The surface this binder covers, on a RelE/ParE family toxin from a Bacillaceae type II toxin-antitoxin system, is mostly helical, with a short stretch of strand and a few loop residues. It mixes hydrophobic side chains with charged ones, many of them acidic. The binder is a 66-residue miniprotein that meets it with two helices.

Target sequence: MHYASEDHSRILLSEEFCVSPQKDKRLGRDEDLLERIASSLDSLDDFGTDKNYYPAGNLEPKGDGWWCLRIRHKNNYWRILFRKVDLKNYGIINIFLKKENKISKRDWDTAKRIAKREGWL

Starting binder: MTEEEIEEKVEKAGERFRRMLERAIEISKKEGEDNLFSEPAVKVQIIIALLMFIRALRKILREASQ

Predicted complex (target, then binder):
């Protein structure tokens, strides 16, 4: 297994993800939430998509190369959508507040638009 | 864990940090501002990168103490 020994995955942040704190005060003004986000991304860099390293529900495949990280903070759940861009890289698409169990069509359309803009489809 | 292995892991964590900073700089320039730290989004992105770096260092220290 050549790919598992020397290089580890890199975390690529989309422009939309990077500007999210400016657009949403619940995200941009909450230092504890930012720390939880950083912890989740560090875990993704360390463990990839191996669900055995994640609490139940915190890493879920969504089909067609899409993946979702769940972050619990206070009484809310946040979702981070990401894709495996190539053998060694994960592309972080966006972050949004979980309102229902299923990701809405609107959220999927937004995620696909962002991914297309980044070249990660 | 050898001293060389520790240094390699620290260097890799540092490379991730530098790459994330370069991305934040690129985003700042695309929004038409030359002030790297004038945008709340850029500041938060740098904070996330720093927190990930600190977490990586803590993990290395724990592994080295085993």
């Amino acid at each position: 297994m050549h790919y598992a020994s020397e290089d580890h995955s890199r975390i690529l942040l989309s422009e939309e993800f990077c500007v999210s704190p400016q657009k949403d005060k619940r995200l941009g003004r909450d230092e504890d939430l930012l720390e939880r986000i950083a912890s989740s991304l560090d875990s993704l860099d360390d463990f990839g998509t191996d669900k055995n390293y994640y609490p139940a529900g915190n890493l879920e495949p969504k089909g067609d190369g899409w993946w979702c990280l769940r972050i619990r903070h206070k009484n809310n759940y946040w979702r981070i959508l990401f894709r495996k861009v190539d053998l060694k890289n994960y592309g972080i698409i966006n972050i949004f507040l979980k309102k229902e169990n299923k990701i809405s069509k609107r959220d999927w359309d937004t995620a696909k638009r962002i991914a297309k803009r980044e070249g990660w489809l | 864990m050898t001293e060389e292995e520790i240094e390699e892991k620290v260097e890799k964590a540092g490379e991730r940090f530098r790459r994330m900073l370069e991305r934040a700089i690129e985003i700042s320039k695309k929004e038409g501002e030359d002030n790297l730290f004038s945008e709340p989004a850029v500041k938060v992105q740098i904070i996330i990168a720093l927190l990930m770096f600190i977490r990586a260092l803590r993990k290395i220290l724990r592994e080295a103490s085993q």

Every structure and every effect on binding described here comes from computation, not measurement. Each round makes substitutions in the current lead, the best binder so far.

## Round 1

What does K30H/Q45H/L51E do to the starting design?

Result: The variant is expected to be a weaker binder. Originally, K30 pairs with target E15, Q45 rests on target L13 and C18, and L51 on target E35 and A38. The variant cannot be placed reliably, so repulsion between the new glutamate and E35 is only one possible cause.

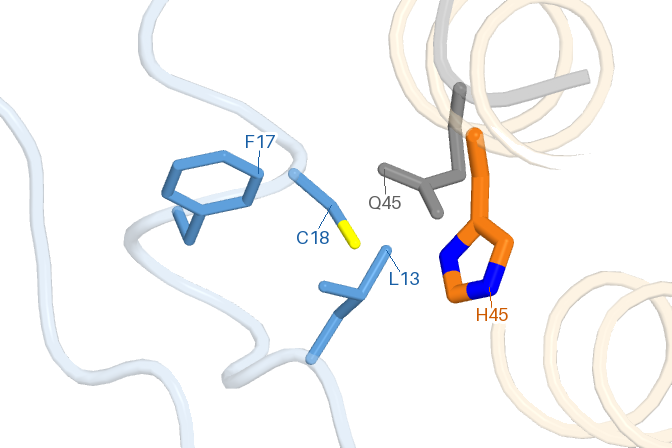
Q45H beside target L13, F17 and C18, with the old side chain gray, the new one orange and target residues blue. Throughout, dashed lines are the polar contacts of just the one model drawn; the description keeps to bonds found in a majority of the models.

## Round 2

How does R23K, exchanging one positive residue for another in helix 1, fare?

Result: It comes out about level in the prediction, and the starting design stays. Arginine hydrogen-bonds to the backbone of target L13 and forms a salt bridge with target E118. Lysine only grazes both, so keeping the charge may be enough.

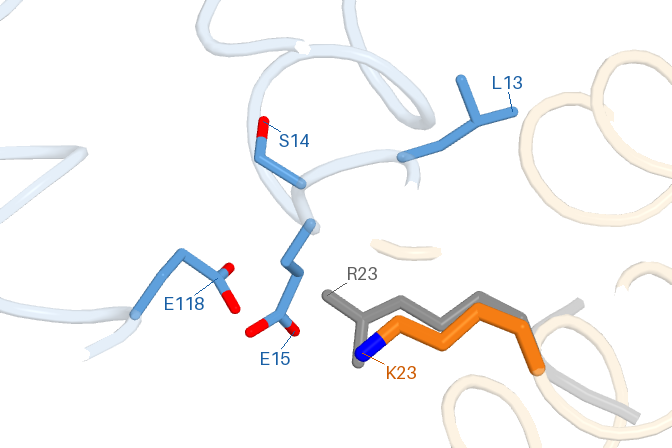
R23K near target L13 and E118.

## Round 3

What happens when R55M removes a charge from helix 2?

Result: This design comes out far ahead in the prediction and becomes the current lead. Arginine hydrogen-bonds to target S39 and pairs with D42, whereas methionine lies against target A38 and S39. The binder shifts, adding contacts with target H8, L12 and E15. An uncharged side chain may suit these small residues because it costs less to withdraw from water.

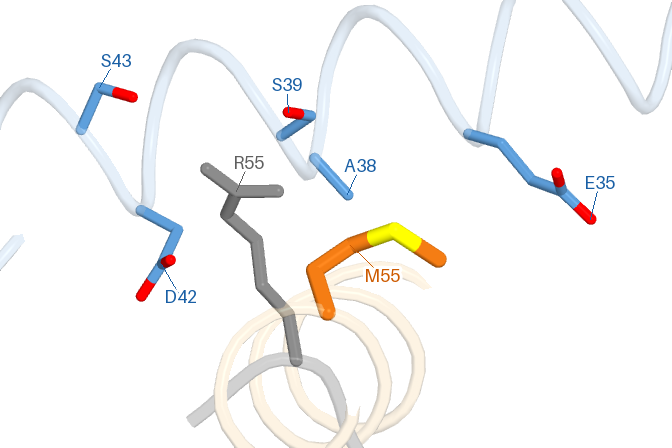
R55M among target A38, S39 and D42.

## Round 4

Does V44T/Q45V, early in helix 2, help or hurt?

Result: The pair is expected to make a much stronger binder and is carried forward. V44 touches target C18 and P21, while T44 meets P21, Q22 and L34 and hydrogen-bonds to Q22. Position 45 moves from target L13 to F17 and C18, and the binder resettles, bringing its I27 onto target C18 and its A41 onto target V19. Threonine's hydroxyl and valine's hydrophobic packing could both contribute.

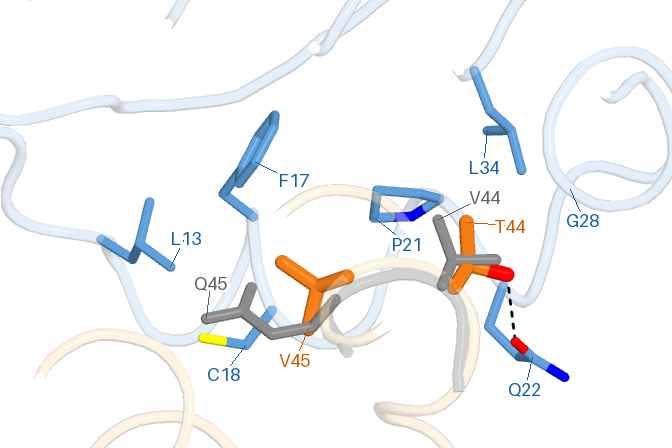
V44T/Q45V near target F17, C18, P21 and Q22, with the old binder laid onto the new pose.

## Round 5

What follows when R23M puts methionine in helix 1?

Result: A much weaker binder is expected. Methionine lies against target L12 and L13, but can form neither the backbone hydrogen bond nor the salt bridge to target E118, and the binder shifts. Nonpolar contact seems a poor replacement for positive charge here.

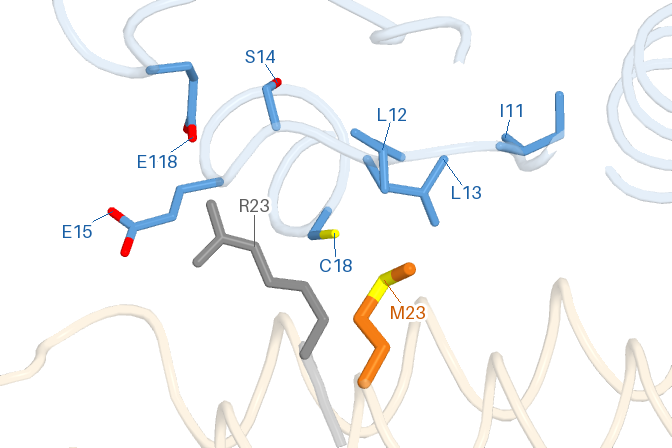
R23M beside target L12, L13 and E118.

## Round 6

How does E8R/K12R/R23F, all in helix 1, compare with the current lead?

Result: It falls far behind in the prediction. Position 8 moves from target M1 to Y3. Unlike K12, which has no lasting partner, R12 reaches target H8, D45 and D46. F23 only brushes target L13 and C18 in a shifted pose, and losing arginine there may outweigh the new salt bridges.

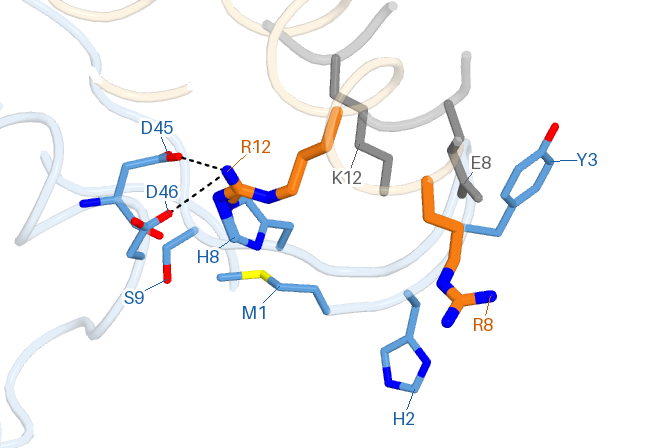
K12R and E8R with target M1, Y3, H8, D45 and D46.

## Round 7

And what of E8R/R23F, with K12 left alone?

Result: This too is expected to be a much weaker binder, so the loss does not require K12R. R8 gives up the contact with target M1. F23 sits against target L13 and C18 but cannot pair with E118, a plausible cause that this double substitution does not isolate.

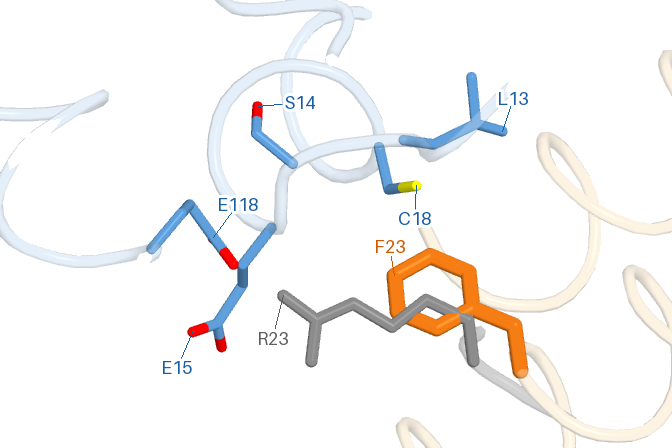
R23F near target L13, C18 and E118.

## Round 8

What does E8R/I47K, adding positive charge to both helices, do?

Result: The variant comes out behind in the prediction. Position 8 trades target M1 for a salt bridge with target E6, while position 47 just skims target L34 before and after. These contacts do not explain the decline.

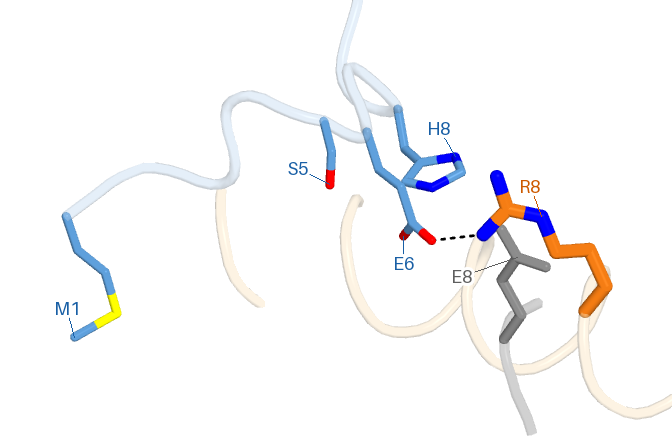
E8R near target M1 and E6.

## Round 9

How does the binder respond to E31Q/K59F, which neutralizes two charges?

Result: It is expected to be a far weaker binder. Glutamine removes a negative charge near target E15, and phenylalanine cannot keep K59's salt bridges to target D42 and D46. An aromatic ring probably suits that acidic patch poorly, but no dependable pose emerges to show the new contacts.

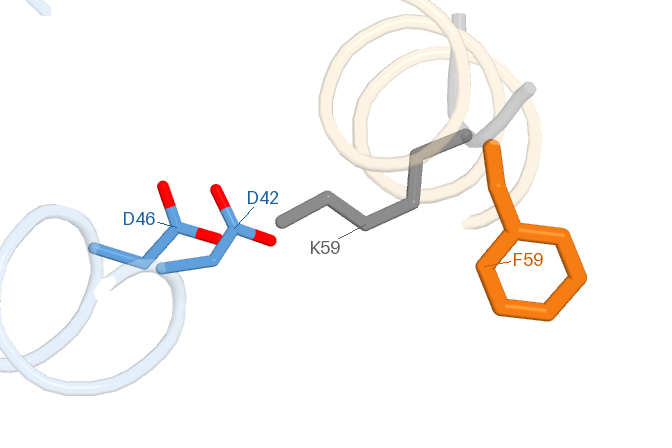
K59F beside target D42 and D46, with the variant laid onto the earlier design's pose.

## Round 10

Where does R19E/K59L leave the design?

Result: It lands far behind in the prediction. R19 lies against the like-charged target R10, so reversing its charge looks attractive, while leucine removes the charge facing target D42 and D46. The variant's placement is again uncertain, and either substitution could be responsible.

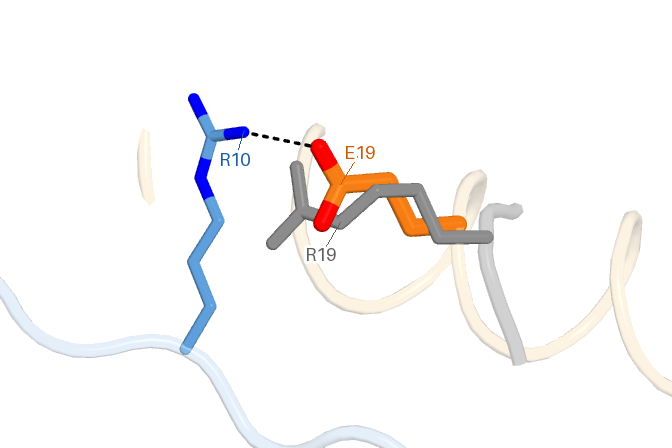
R19E beside target R10.

## Round 11

What about the neighboring substitutions R19E/M20Y?

Result: The expectation is a much weaker binder. E19 does form a salt bridge with target R10. M20 rests on target I11 and L13, whereas tyrosine keeps only I11 and hydrogen-bonds to its backbone, and binder I48 loses target L34. The new polar bonds may not repay the lost hydrophobic packing.

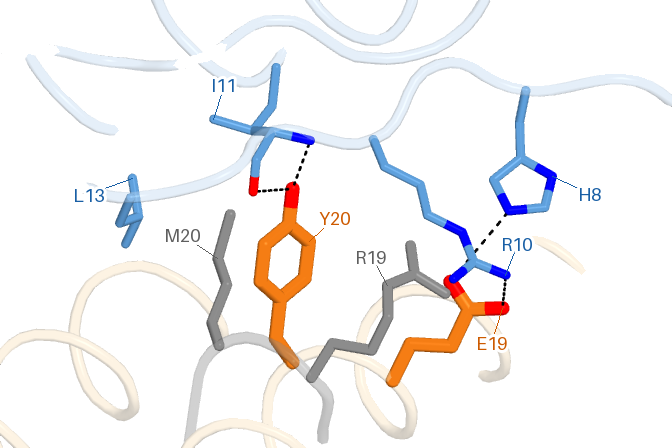
M20Y and R19E with target R10, I11 and L13.

## Round 12

What is the effect of R23E/A41G/K43I?

Result: The trio comes out far behind in the prediction. E23 loses arginine's bonds and carries the same charge as target E118. Glycine in the loop loosens alanine's contact with target V19, and I43 lacks even lysine's faint touch on target Q22. The charge reversal is a likely, though unseparated, contributor.

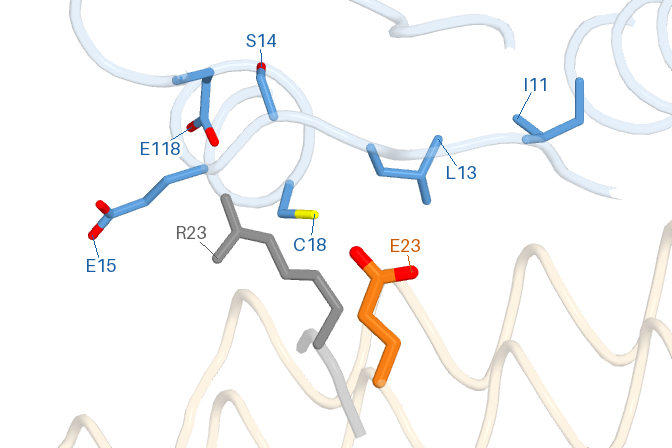
R23E near target I11, L13 and E118.

## Round 13

How does R19E/T44V/M55R, which restores two starting residues, perform?

Result: It is expected to be a weaker binder. E19 moves from target R10 to S9. V44 touches target P21, L27, G28 and L34 but loses the hydrogen bonds to Q22, and R55 pairs with target E35 and D42 while leaving A38. The outcome fits rounds 3 and 4 without singling out one substitution.

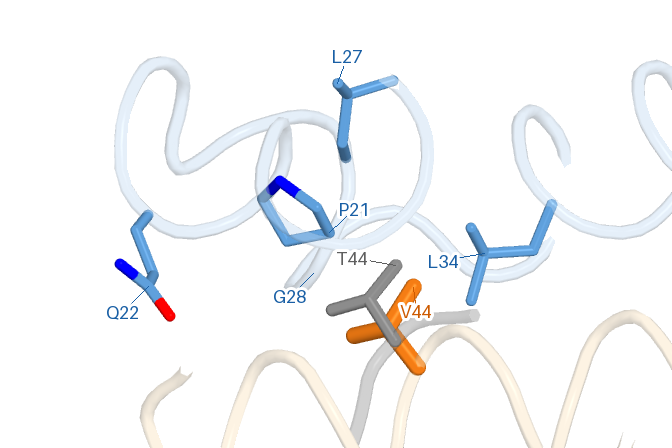
T44V among target P21, Q22, L27 and L34.

## Round 14

What does M55K do by itself?

Result: Lysine puts the design far behind in the prediction. Methionine covers target E35, A38 and S39, while lysine keeps only S39. Since arginine also trails methionine, this position appears to reward nonpolar packing over positive charge, despite the acids nearby.

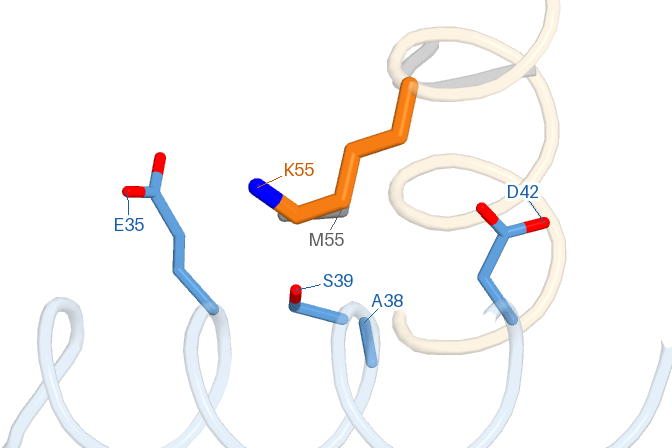
M55K beside target E35, A38 and S39.

## Round 15

Does I27V, trimming one carbon from a helix 1 side chain, matter?

Result: The prediction is essentially unchanged, and the current lead keeps isoleucine. Both residues lie against target E15 and C18, so the extra carbon seems dispensable.

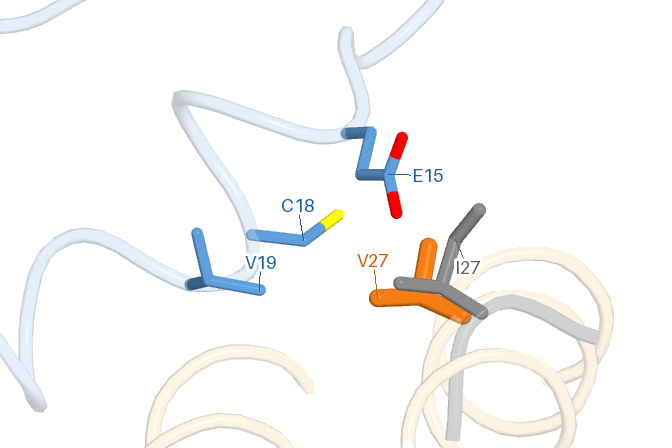
I27V near target E15, C18 and V19.

## Round 16

What comes of placing three arginines in helix 1 with E8R/K12R/E31R?

Result: The variant is expected to be a stronger binder and becomes the current lead. R8 loses target M1, but R12 touches target H8 and forms salt bridges with D45 and D46. Binder position 31 no longer sets an acid near target E15 and instead rests on V19, albeit near the positive target K23. Better charge matching overall may explain the gain.

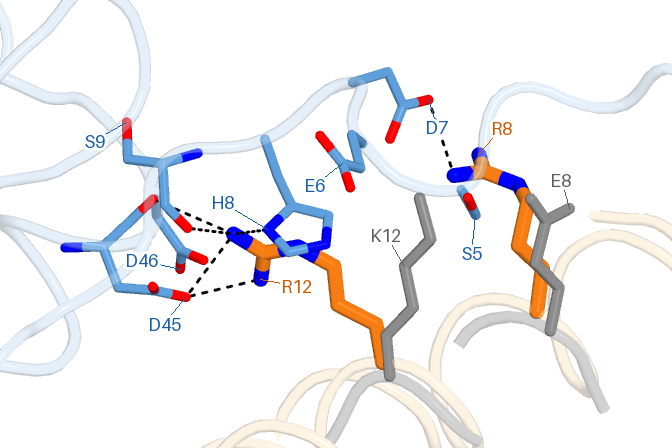
K12R and E8R with target H8, D45 and D46.

## Round 17

How does R23F fare alone in this background?

Result: It comes out behind in the prediction. The ring lies against target L13, S14 and C18, but the backbone hydrogen bond and the bridge to target E118 vanish, and binder M20 loses target L13. This isolates a cost that rounds 6 and 7 only suggest.

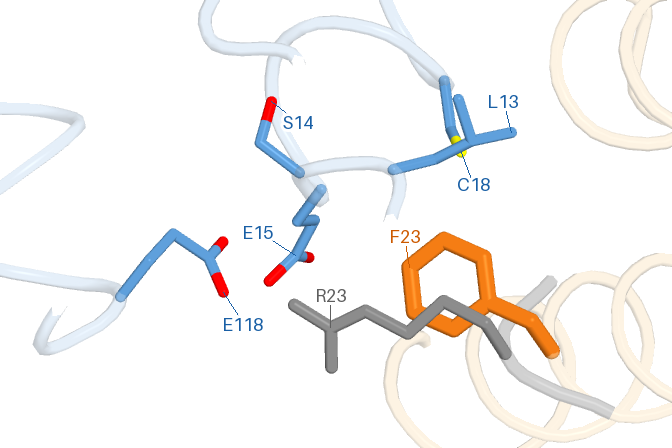
R23F with target L13, S14, C18 and E118.

## Round 18

What do the two lysines of D34K/I47K bring?

Result: A weaker binder is expected. Loop position 34 has no lasting target contact either way. Position 47 exchanges a faint touch on target L34 for a salt bridge with target E31. Elsewhere some contacts form, while binder M20 and V42 lose target L13 and C18 respectively, leaving no clear explanation.

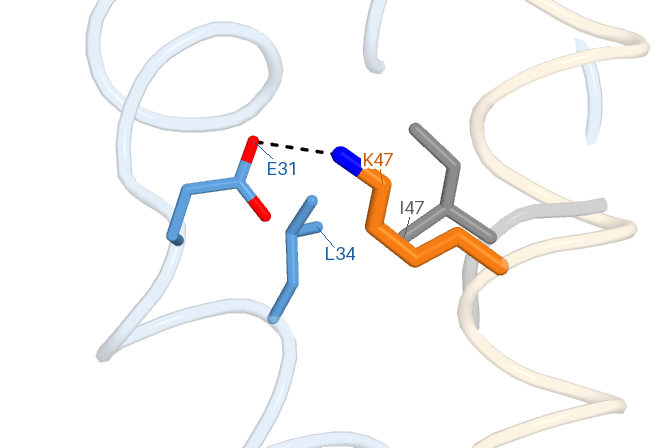
I47K near target E31 and L34.

## What the target wants

The best design is the lead from round 16, carrying E8R/K12R/E31R/V44T/Q45V/R55M. It is expected to be a much stronger binder than the start, and its interface is modelled with confidence.

Final binder: MTEEEIERKVERAGERFRRMLERAIEISKKRGEDNLFSEPAVKTVIIIALLMFIMALRKILREASQ

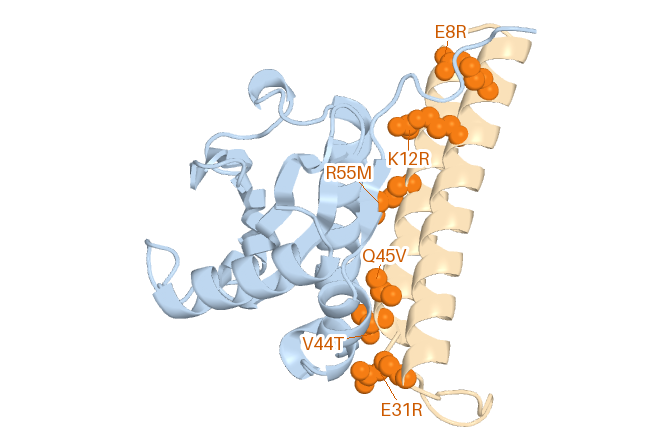
The whole final complex, with the target pale blue, the binder pale orange and side chains that differ from the start as orange spheres.

The predictions favor a largely hydrophobic center on helix 2. Binder V45 meets target F17 and C18, while I48, L51, M52 and M55 cover the target helix from L34 to L41. Methionine is preferred to either positive residue at 55, and T44, hydrogen-bonded to target Q22, is favored together with V45. On helix 1, M20 rests on target L13, and position 27 accepts isoleucine or valine.

Around this center, the favored design sets positive side chains against target acids: binder R12, R16 and K59 face the patch of D42, D45 and D46, binder K30 faces E15, and binder R23 faces E118. The evidence is clearest at 23, where lysine is tolerated but every variant with a neutral or acidic residue falls behind.

The predictions also discourage hydrophobic replacements for K59, as well as R19E and I47K, although these appear only in combination with other substitutions. A new salt bridge is no guarantee of progress, since several variants gain one and are still expected to bind more weakly.